# Editing a Minibinder Against a DUF1667 Domain-Containing Protein

The target is a DUF1667 domain-containing protein from Bacteria, and the sequence shown may be one domain of it.

Target sequence: MTTPTNITCTCCPLGCDLKIDQSGNEFIVTGNKCPRGKKYAIEEMTAPKRVITSTVKVIGGLYPVIPVKTSQPIPKEKIFTIMRILASVEIVAPIHIGAVIMKDIAGTGADIVATKKILTFLSILSKNTSST

Starting binder sequence: GSEAEREELFEKMMAVAREYVKENGLTKLSMSNIEMVVREAAKQHMEMADFFDYKDEDALAKNARQLVKNMAQ

The structures described here are computed models, and whether an edit strengthened, weakened or preserved binding was likewise judged by computation, not by measurement.

## F51M

This edit replaced the binder's Phe51, in the loop between helices 2 and 3, with methionine. The mutant was predicted to bind far worse than the parent, meaning the best design so far, which here was the starting binder. In the parent, Phe51 rested against the target's Pro67. The mutant could not be placed reliably on the target, so its new contacts are unknown. Both side chains are nonpolar, so the loss may reflect the missing aromatic ring, a good partner for proline. The parent was kept.

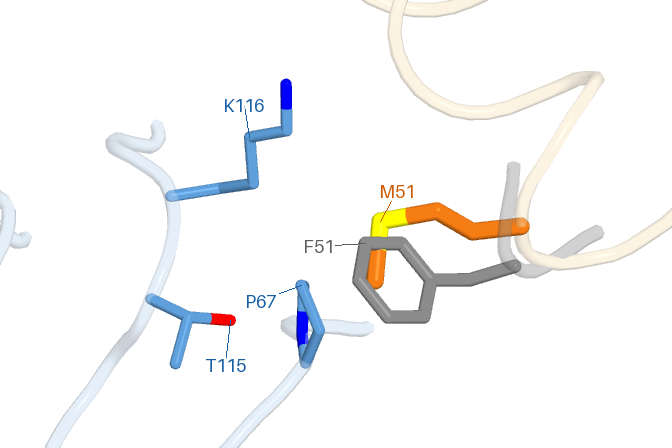
Close-up of F51M with the target's Pro67, Thr115 and Lys116 in blue, the old side chain in gray and the new one in orange. Throughout, dashed lines are the polar contacts of just the one model drawn; the text follows the consensus of the predictions, so the two can differ.

## M71F

Here the binder's Met71, on helix 3, became phenylalanine. The edit was computed to be strongly unfavorable, and the parent did not change. Met71 had been in contact with the target's Phe121, a nonpolar aromatic residue. No trustworthy placement came back for the mutant, so what Phe71 would touch cannot be said. Phenylalanine is also nonpolar, but it is bulkier and more rigid than methionine, and this spot may not accommodate that shape.

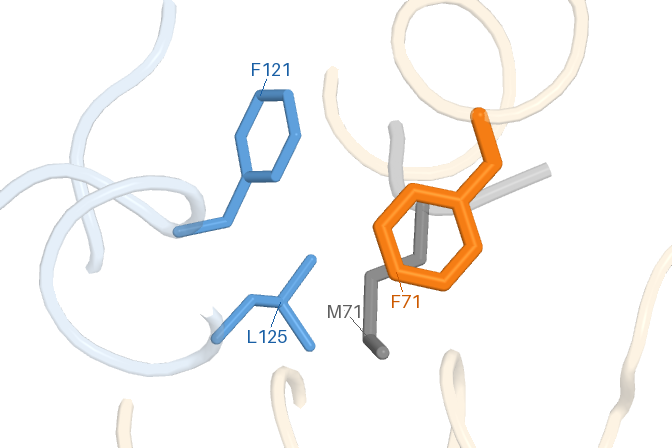
Close-up of M71F with the target's Phe121 and Leu125.

## E40V

In this mutant the binder's Glu40, on helix 2, was exchanged for valine. Predicted affinity was essentially unchanged, so the edit was not carried forward. Glu40 lay against two nonpolar target residues, Leu62 and Ile124, and Val40 met the same pair. Valine is a natural match for such neighbors, yet trading away the charge brought no predicted gain. The plain reading is that position 40 did not depend on a negative charge in this parent.

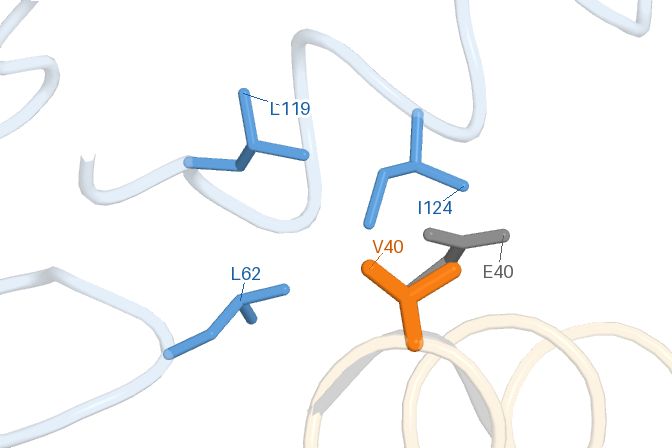
Close-up of E40V with the target's Leu62, Leu119 and Ile124.

## A41L

The binder's Ala41, one residue further along helix 2, was enlarged to leucine. The mutant was expected to have reduced affinity, and the parent stayed in place. Ala41 had made only marginal contact with the target's Leu62. One might expect a larger nonpolar side chain to build on that contact, but the model gave no dependable position for the mutant. A likely reason is size: there may be little spare room beside the alanine.

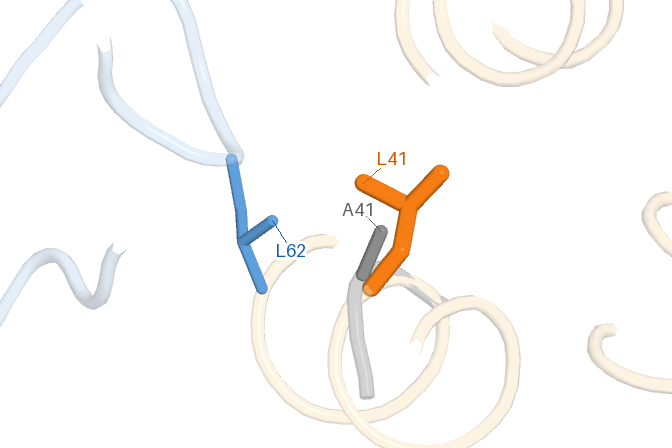
Close-up of A41L with the target's Leu62.

## M71A

Position 71 on helix 3 was edited again, this time from methionine to alanine. The mutant was predicted to bind far worse, so the parent kept its methionine. The contact at stake was again the one between the binder's Met71 and the target's Phe121. With no reliable model of the mutant, the new contacts remain unknown. Alanine is nonpolar but much smaller, and it probably covers too little of Phe121. Taken with M71F, this suggests that both the size and the shape of methionine matter here.

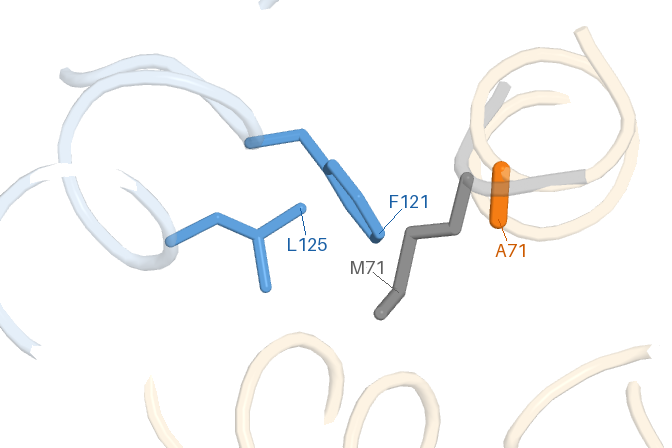
Close-up of M71A with the target's Phe121 and Leu125.

## N33D

This edit turned the binder's Asn33, on helix 2, into aspartate. It was predicted to improve binding, and the mutant became the new parent. Asn33 touched the target's Leu125, and Asp33 did the same. The two side chains are nearly the same size, and the main difference is the negative charge that aspartate brings. A leucine offers that charge no obvious partner, so the listed contacts do not explain the gain.

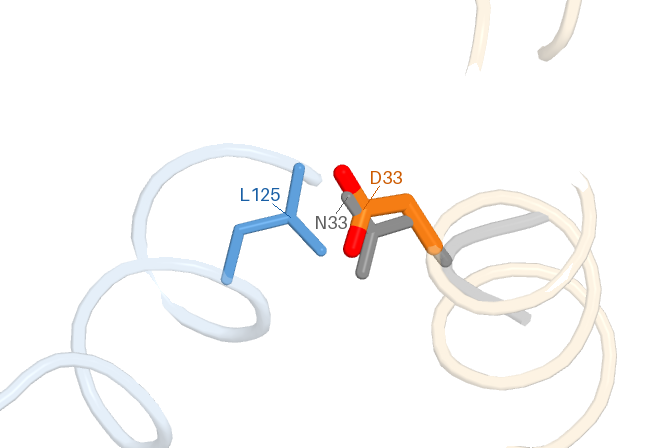
Close-up of N33D with the target's Leu125.

## H45A

Next, the binder's His45, on helix 2, was cut back to alanine in the parent carrying Asp33. The edit was computed to be favorable, and it was carried forward. His45 had been set against the target's Tyr63, and the much smaller Ala45 still reached that tyrosine. Removing a side chain often costs contact, but here the key neighbor was retained. Perhaps a small, nonpolar residue sits more easily beside Tyr63 than the larger, polar histidine did.

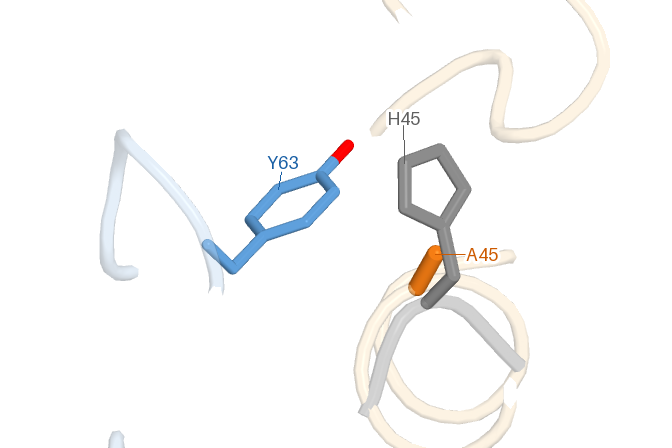
Close-up of H45A with the target's Tyr63.

## N63E

The binder's Asn63, on helix 3, was replaced with glutamate. This was expected to reduce affinity severely, and the parent was retained. The side chain of Asn63 had formed a hydrogen bond to the backbone of the target's Leu62. The mutant had no placement worth interpreting, so the fate of that bond is not known directly. Glutamate is longer than asparagine and negatively charged, and either difference could disturb a bond that relied on a short, neutral side chain.

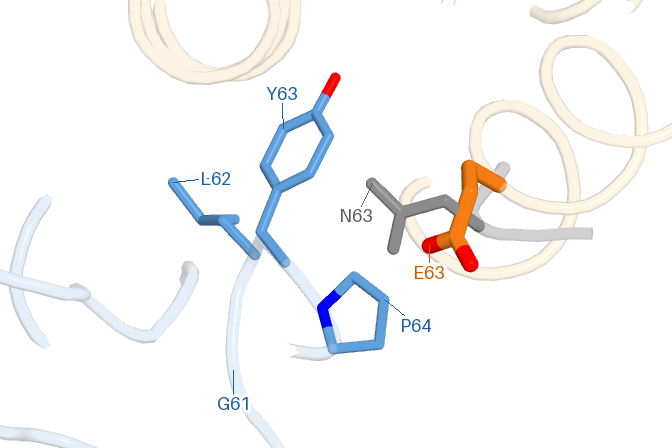
Close-up of N63E with the target's Gly61, Leu62, Tyr63 and Pro64.

## F51M in the Asp33, Ala45 parent

The phenylalanine-to-methionine edit at loop position 51 was repeated in the updated parent. Once more the mutant was predicted to bind far worse, and the parent stood. The binder's Phe51 still rested on the target's Pro67 before the edit, and again no credible arrangement was found for Met51. The two changes accepted since the first attempt had not made methionine acceptable. That fits the earlier inference that an aromatic ring is wanted against this proline.

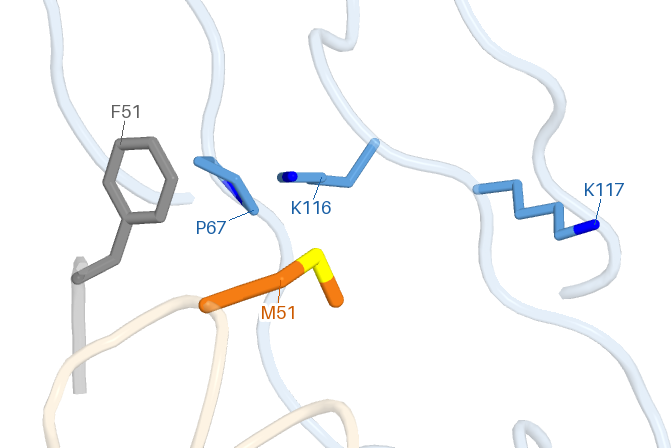
Close-up of F51M, with the mutant laid onto the earlier design's pose, showing the target's Pro67, Lys116 and Lys117.

## V37A

This edit trimmed the binder's Val37, on helix 2, to alanine. It was computed to be highly unfavorable, and the parent was unchanged. Val37 sat among three nonpolar residues of the target: Phe121, Ile124 and Leu125. The mutant's position could not be modelled with confidence, so no replacement contacts can be described. Alanine keeps the nonpolar character but gives up bulk, and it may leave this greasy patch poorly filled.

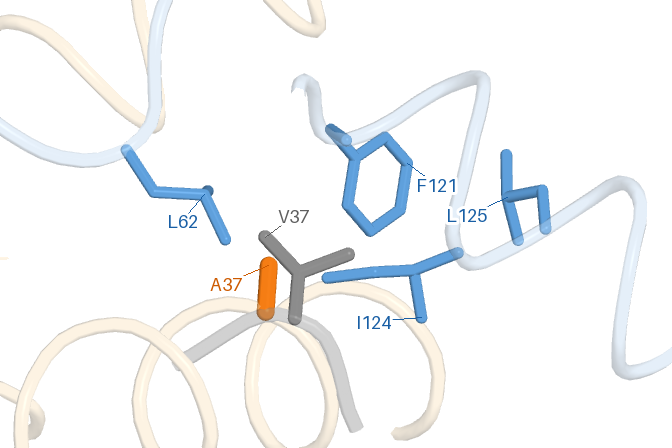
Close-up of V37A with the target's Leu62, Phe121, Ile124 and Leu125.

## Q44D

The binder's Gln44, on helix 2, was changed to aspartate. The mutant was predicted to bind far worse, and the parent went on with glutamine. Gln44 had touched the target's Leu62 and Leu119, and its side chain had made a hydrogen bond to the backbone of Leu119. The model did not settle on a believable placement for the mutant. Aspartate carries a negative charge, which probably sits badly beside two leucines.

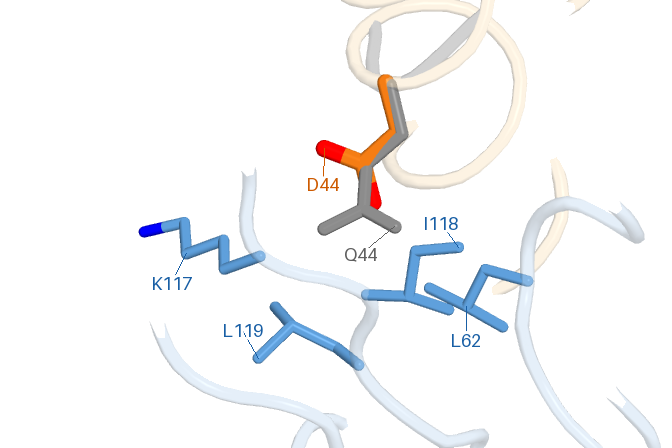
Close-up of Q44D, with the mutant laid onto the earlier design's pose, showing the target's Leu62, Lys117, Ile118 and Leu119.

## A41F

Position 41 on helix 2 was edited again, from alanine to phenylalanine. This was predicted to impair binding greatly, and the parent was kept. Ala41 had only grazed the target's Leu62, whereas Phe41 pressed against the target's Pro64, and the whole binder shifted.

The shift brought some new contacts: the binder's Gln44 met Tyr63, Met48 met Pro64 and Phe51 met Val65. In exchange, Val37 lost Leu125, and Gln44 lost both its contact with Leu119 and its hydrogen bond to that residue's backbone. As with A41L, the likely problem is bulk, which here appears to have pushed the binder out of its earlier position.

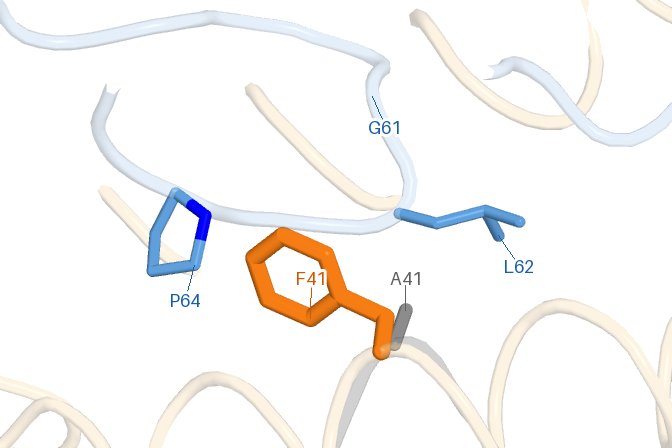
Close-up of A41F, with the old binder laid onto the new pose, showing the target's Gly61, Leu62 and Pro64.

## N70H

In this mutant the binder's Asn70, on helix 3, became histidine. It was predicted to bind worse, and the parent remained. Asn70 lay against the target's Phe121, and His70 kept that contact. An aromatic side chain facing another could have seemed promising, but no benefit was predicted. The recorded contacts do not show why. Histidine's larger size is one possibility.

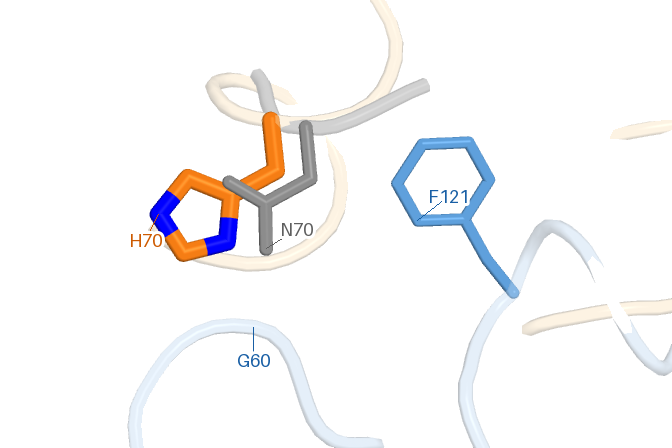
Close-up of N70H with the target's Gly60 and Phe121.

## V37M

The binder's Val37, on helix 2, was next lengthened to methionine. The edit was expected to reduce affinity sharply, so valine stayed. The surroundings were those described for V37A: the target's Phe121, Ile124 and Leu125. This mutant, too, lacked a reliable placement. Methionine is nonpolar but longer than valine, and it may be too large for the space. Since a smaller residue also failed in the predictions, valine's size seems well matched to this position.

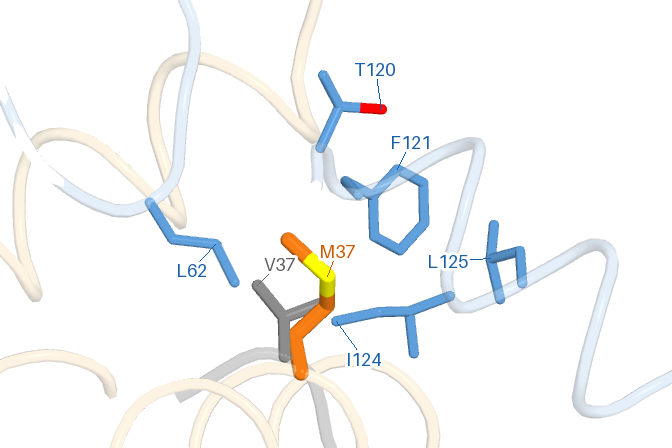
Close-up of V37M with the target's Leu62, Thr120, Phe121, Ile124 and Leu125.

## Q44T

Position 44 on helix 2 was changed once more, from glutamine to threonine. The mutant was predicted to bind better, and it became the parent. The contacts changed noticeably. Gln44 had touched the target's Leu62 and Leu119 and bonded to the backbone of Leu119, while Thr44 touched Tyr63 instead.

The hydrogen bond was therefore not essential to predicted binding. Threonine is compact and uncharged, which may suit a place beside Tyr63 and would also fit the poor result for the charged aspartate.

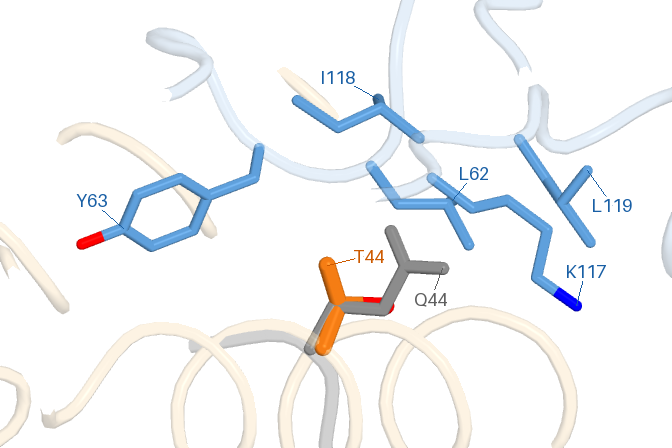
Close-up of Q44T with the target's Leu62, Tyr63, Lys117, Ile118 and Leu119.

## T44W

The new Thr44 of the binder was then replaced with tryptophan. The edit was computed to be very unfavorable, and the parent kept its threonine. Thr44 was in contact with the target's Tyr63, and a large aromatic residue might have been imagined stacking there. The model offered no dependable view of the mutant, so that idea cannot be checked. Tryptophan is far bulkier than threonine, and the simplest inference is that it does not fit.

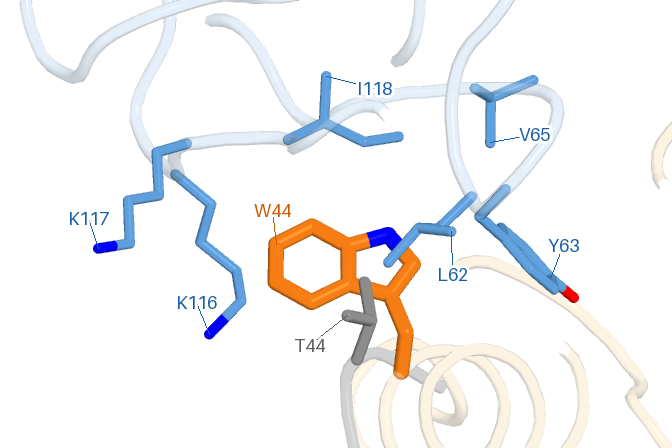
Close-up of T44W with the target's Leu62, Tyr63, Val65, Lys116, Lys117 and Ile118.

## D33L

The binder's Asp33, on helix 2, was exchanged for leucine. This mutant was predicted to bind far worse, and the parent was left as it was. Both Asp33 and Leu33 touched the target's Leu125, so the direct contact survived. Nearby, however, the binder's Val37 lost its own contact with Leu125. Although leucine against leucine looks like a sound nonpolar pairing, the result suggests that position 33 needs a polar side chain.

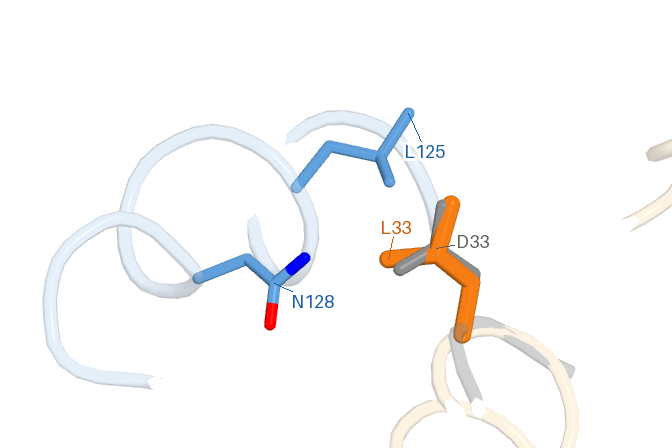
Close-up of D33L with the target's Leu125 and Asn128.

## E40R

Finally, the binder's Glu40, on helix 2, was changed to arginine. It was predicted to impair binding severely, and the parent was retained. In this parent, Glu40 touched the target's Ile124. The mutant could not be positioned with any certainty. Arginine reverses the charge and is larger, and the target has lysines at this site, so an added positive charge may be unwelcome. The neutral valine tried earlier had been tolerated, which fits that view.

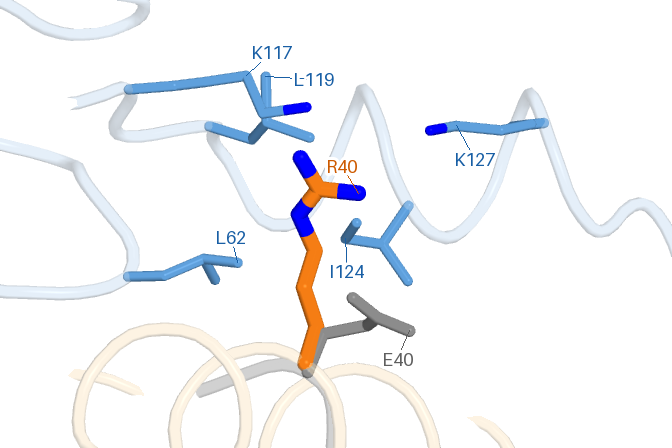
Close-up of E40R, with the mutant laid onto the earlier design's pose, showing the target's Leu62, Lys117, Leu119, Ile124 and Lys127.

## The final design

The best design carried three edits, N33D, H45A and Q44T, and was predicted to bind far better than the starting binder. Each edit was predicted to be favorable when it was added to its own parent.

Final binder sequence: GSEAEREELFEKMMAVAREYVKENGLTKLSMSDIEMVVREAAKTAMEMADFFDYKDEDALAKNARQLVKNMAQ

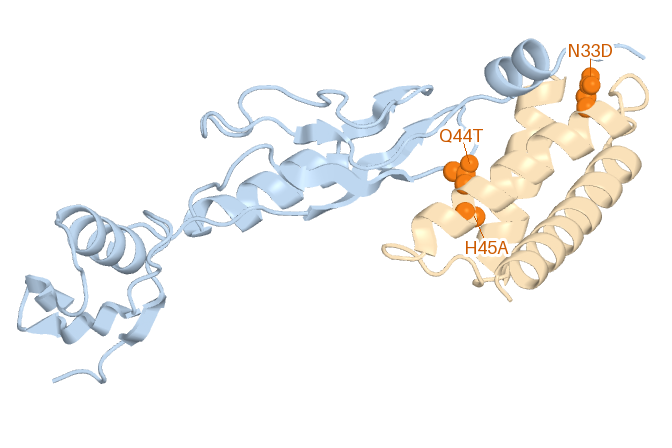
The whole final complex, with the target in pale blue, the binder in pale orange and the side chains that differ from the start shown as orange spheres.

## What this target wants from a binder

The predictions favor a binder that lays helix 2, helix 3 and the loop between them over a largely nonpolar surface. On the target, that surface centers on Leu62, Tyr63 and Pro67, together with the helix residues Phe121, Ile124 and Leu125.

The nonpolar anchors tolerated little change. Position 37 favored valine over both a smaller and a longer residue. Position 71 favored methionine over alanine and phenylalanine, and position 51 favored phenylalanine over methionine in two different parents. Being nonpolar was not enough at these places; size and shape appeared to matter too.

Beside the target's Tyr63, compact side chains did best: alanine at 45 and threonine at 44. At 44, charged aspartate and bulky tryptophan were both predicted to be poor. Position 41 is best left as alanine, since both larger nonpolar residues were unfavorable.

Some positions call for polarity. Position 33 favored aspartate over asparagine, and leucine did badly there, although the contacts do not explain aspartate's advantage. Position 63 favored asparagine, whose side chain bonds to the backbone of the target's Leu62. Asparagine also remained the better choice at 70. Position 40 accepted glutamate or valine but not arginine.

The things to avoid, then, are added bulk where helix 2 runs close to the target, positive charge at 40, and the assumption that every hydrogen bond must be preserved. Other contacting residues, including the binder's Met36, Met48, Phe52 and Leu67, were never edited, so their importance remains untested even in the predictions.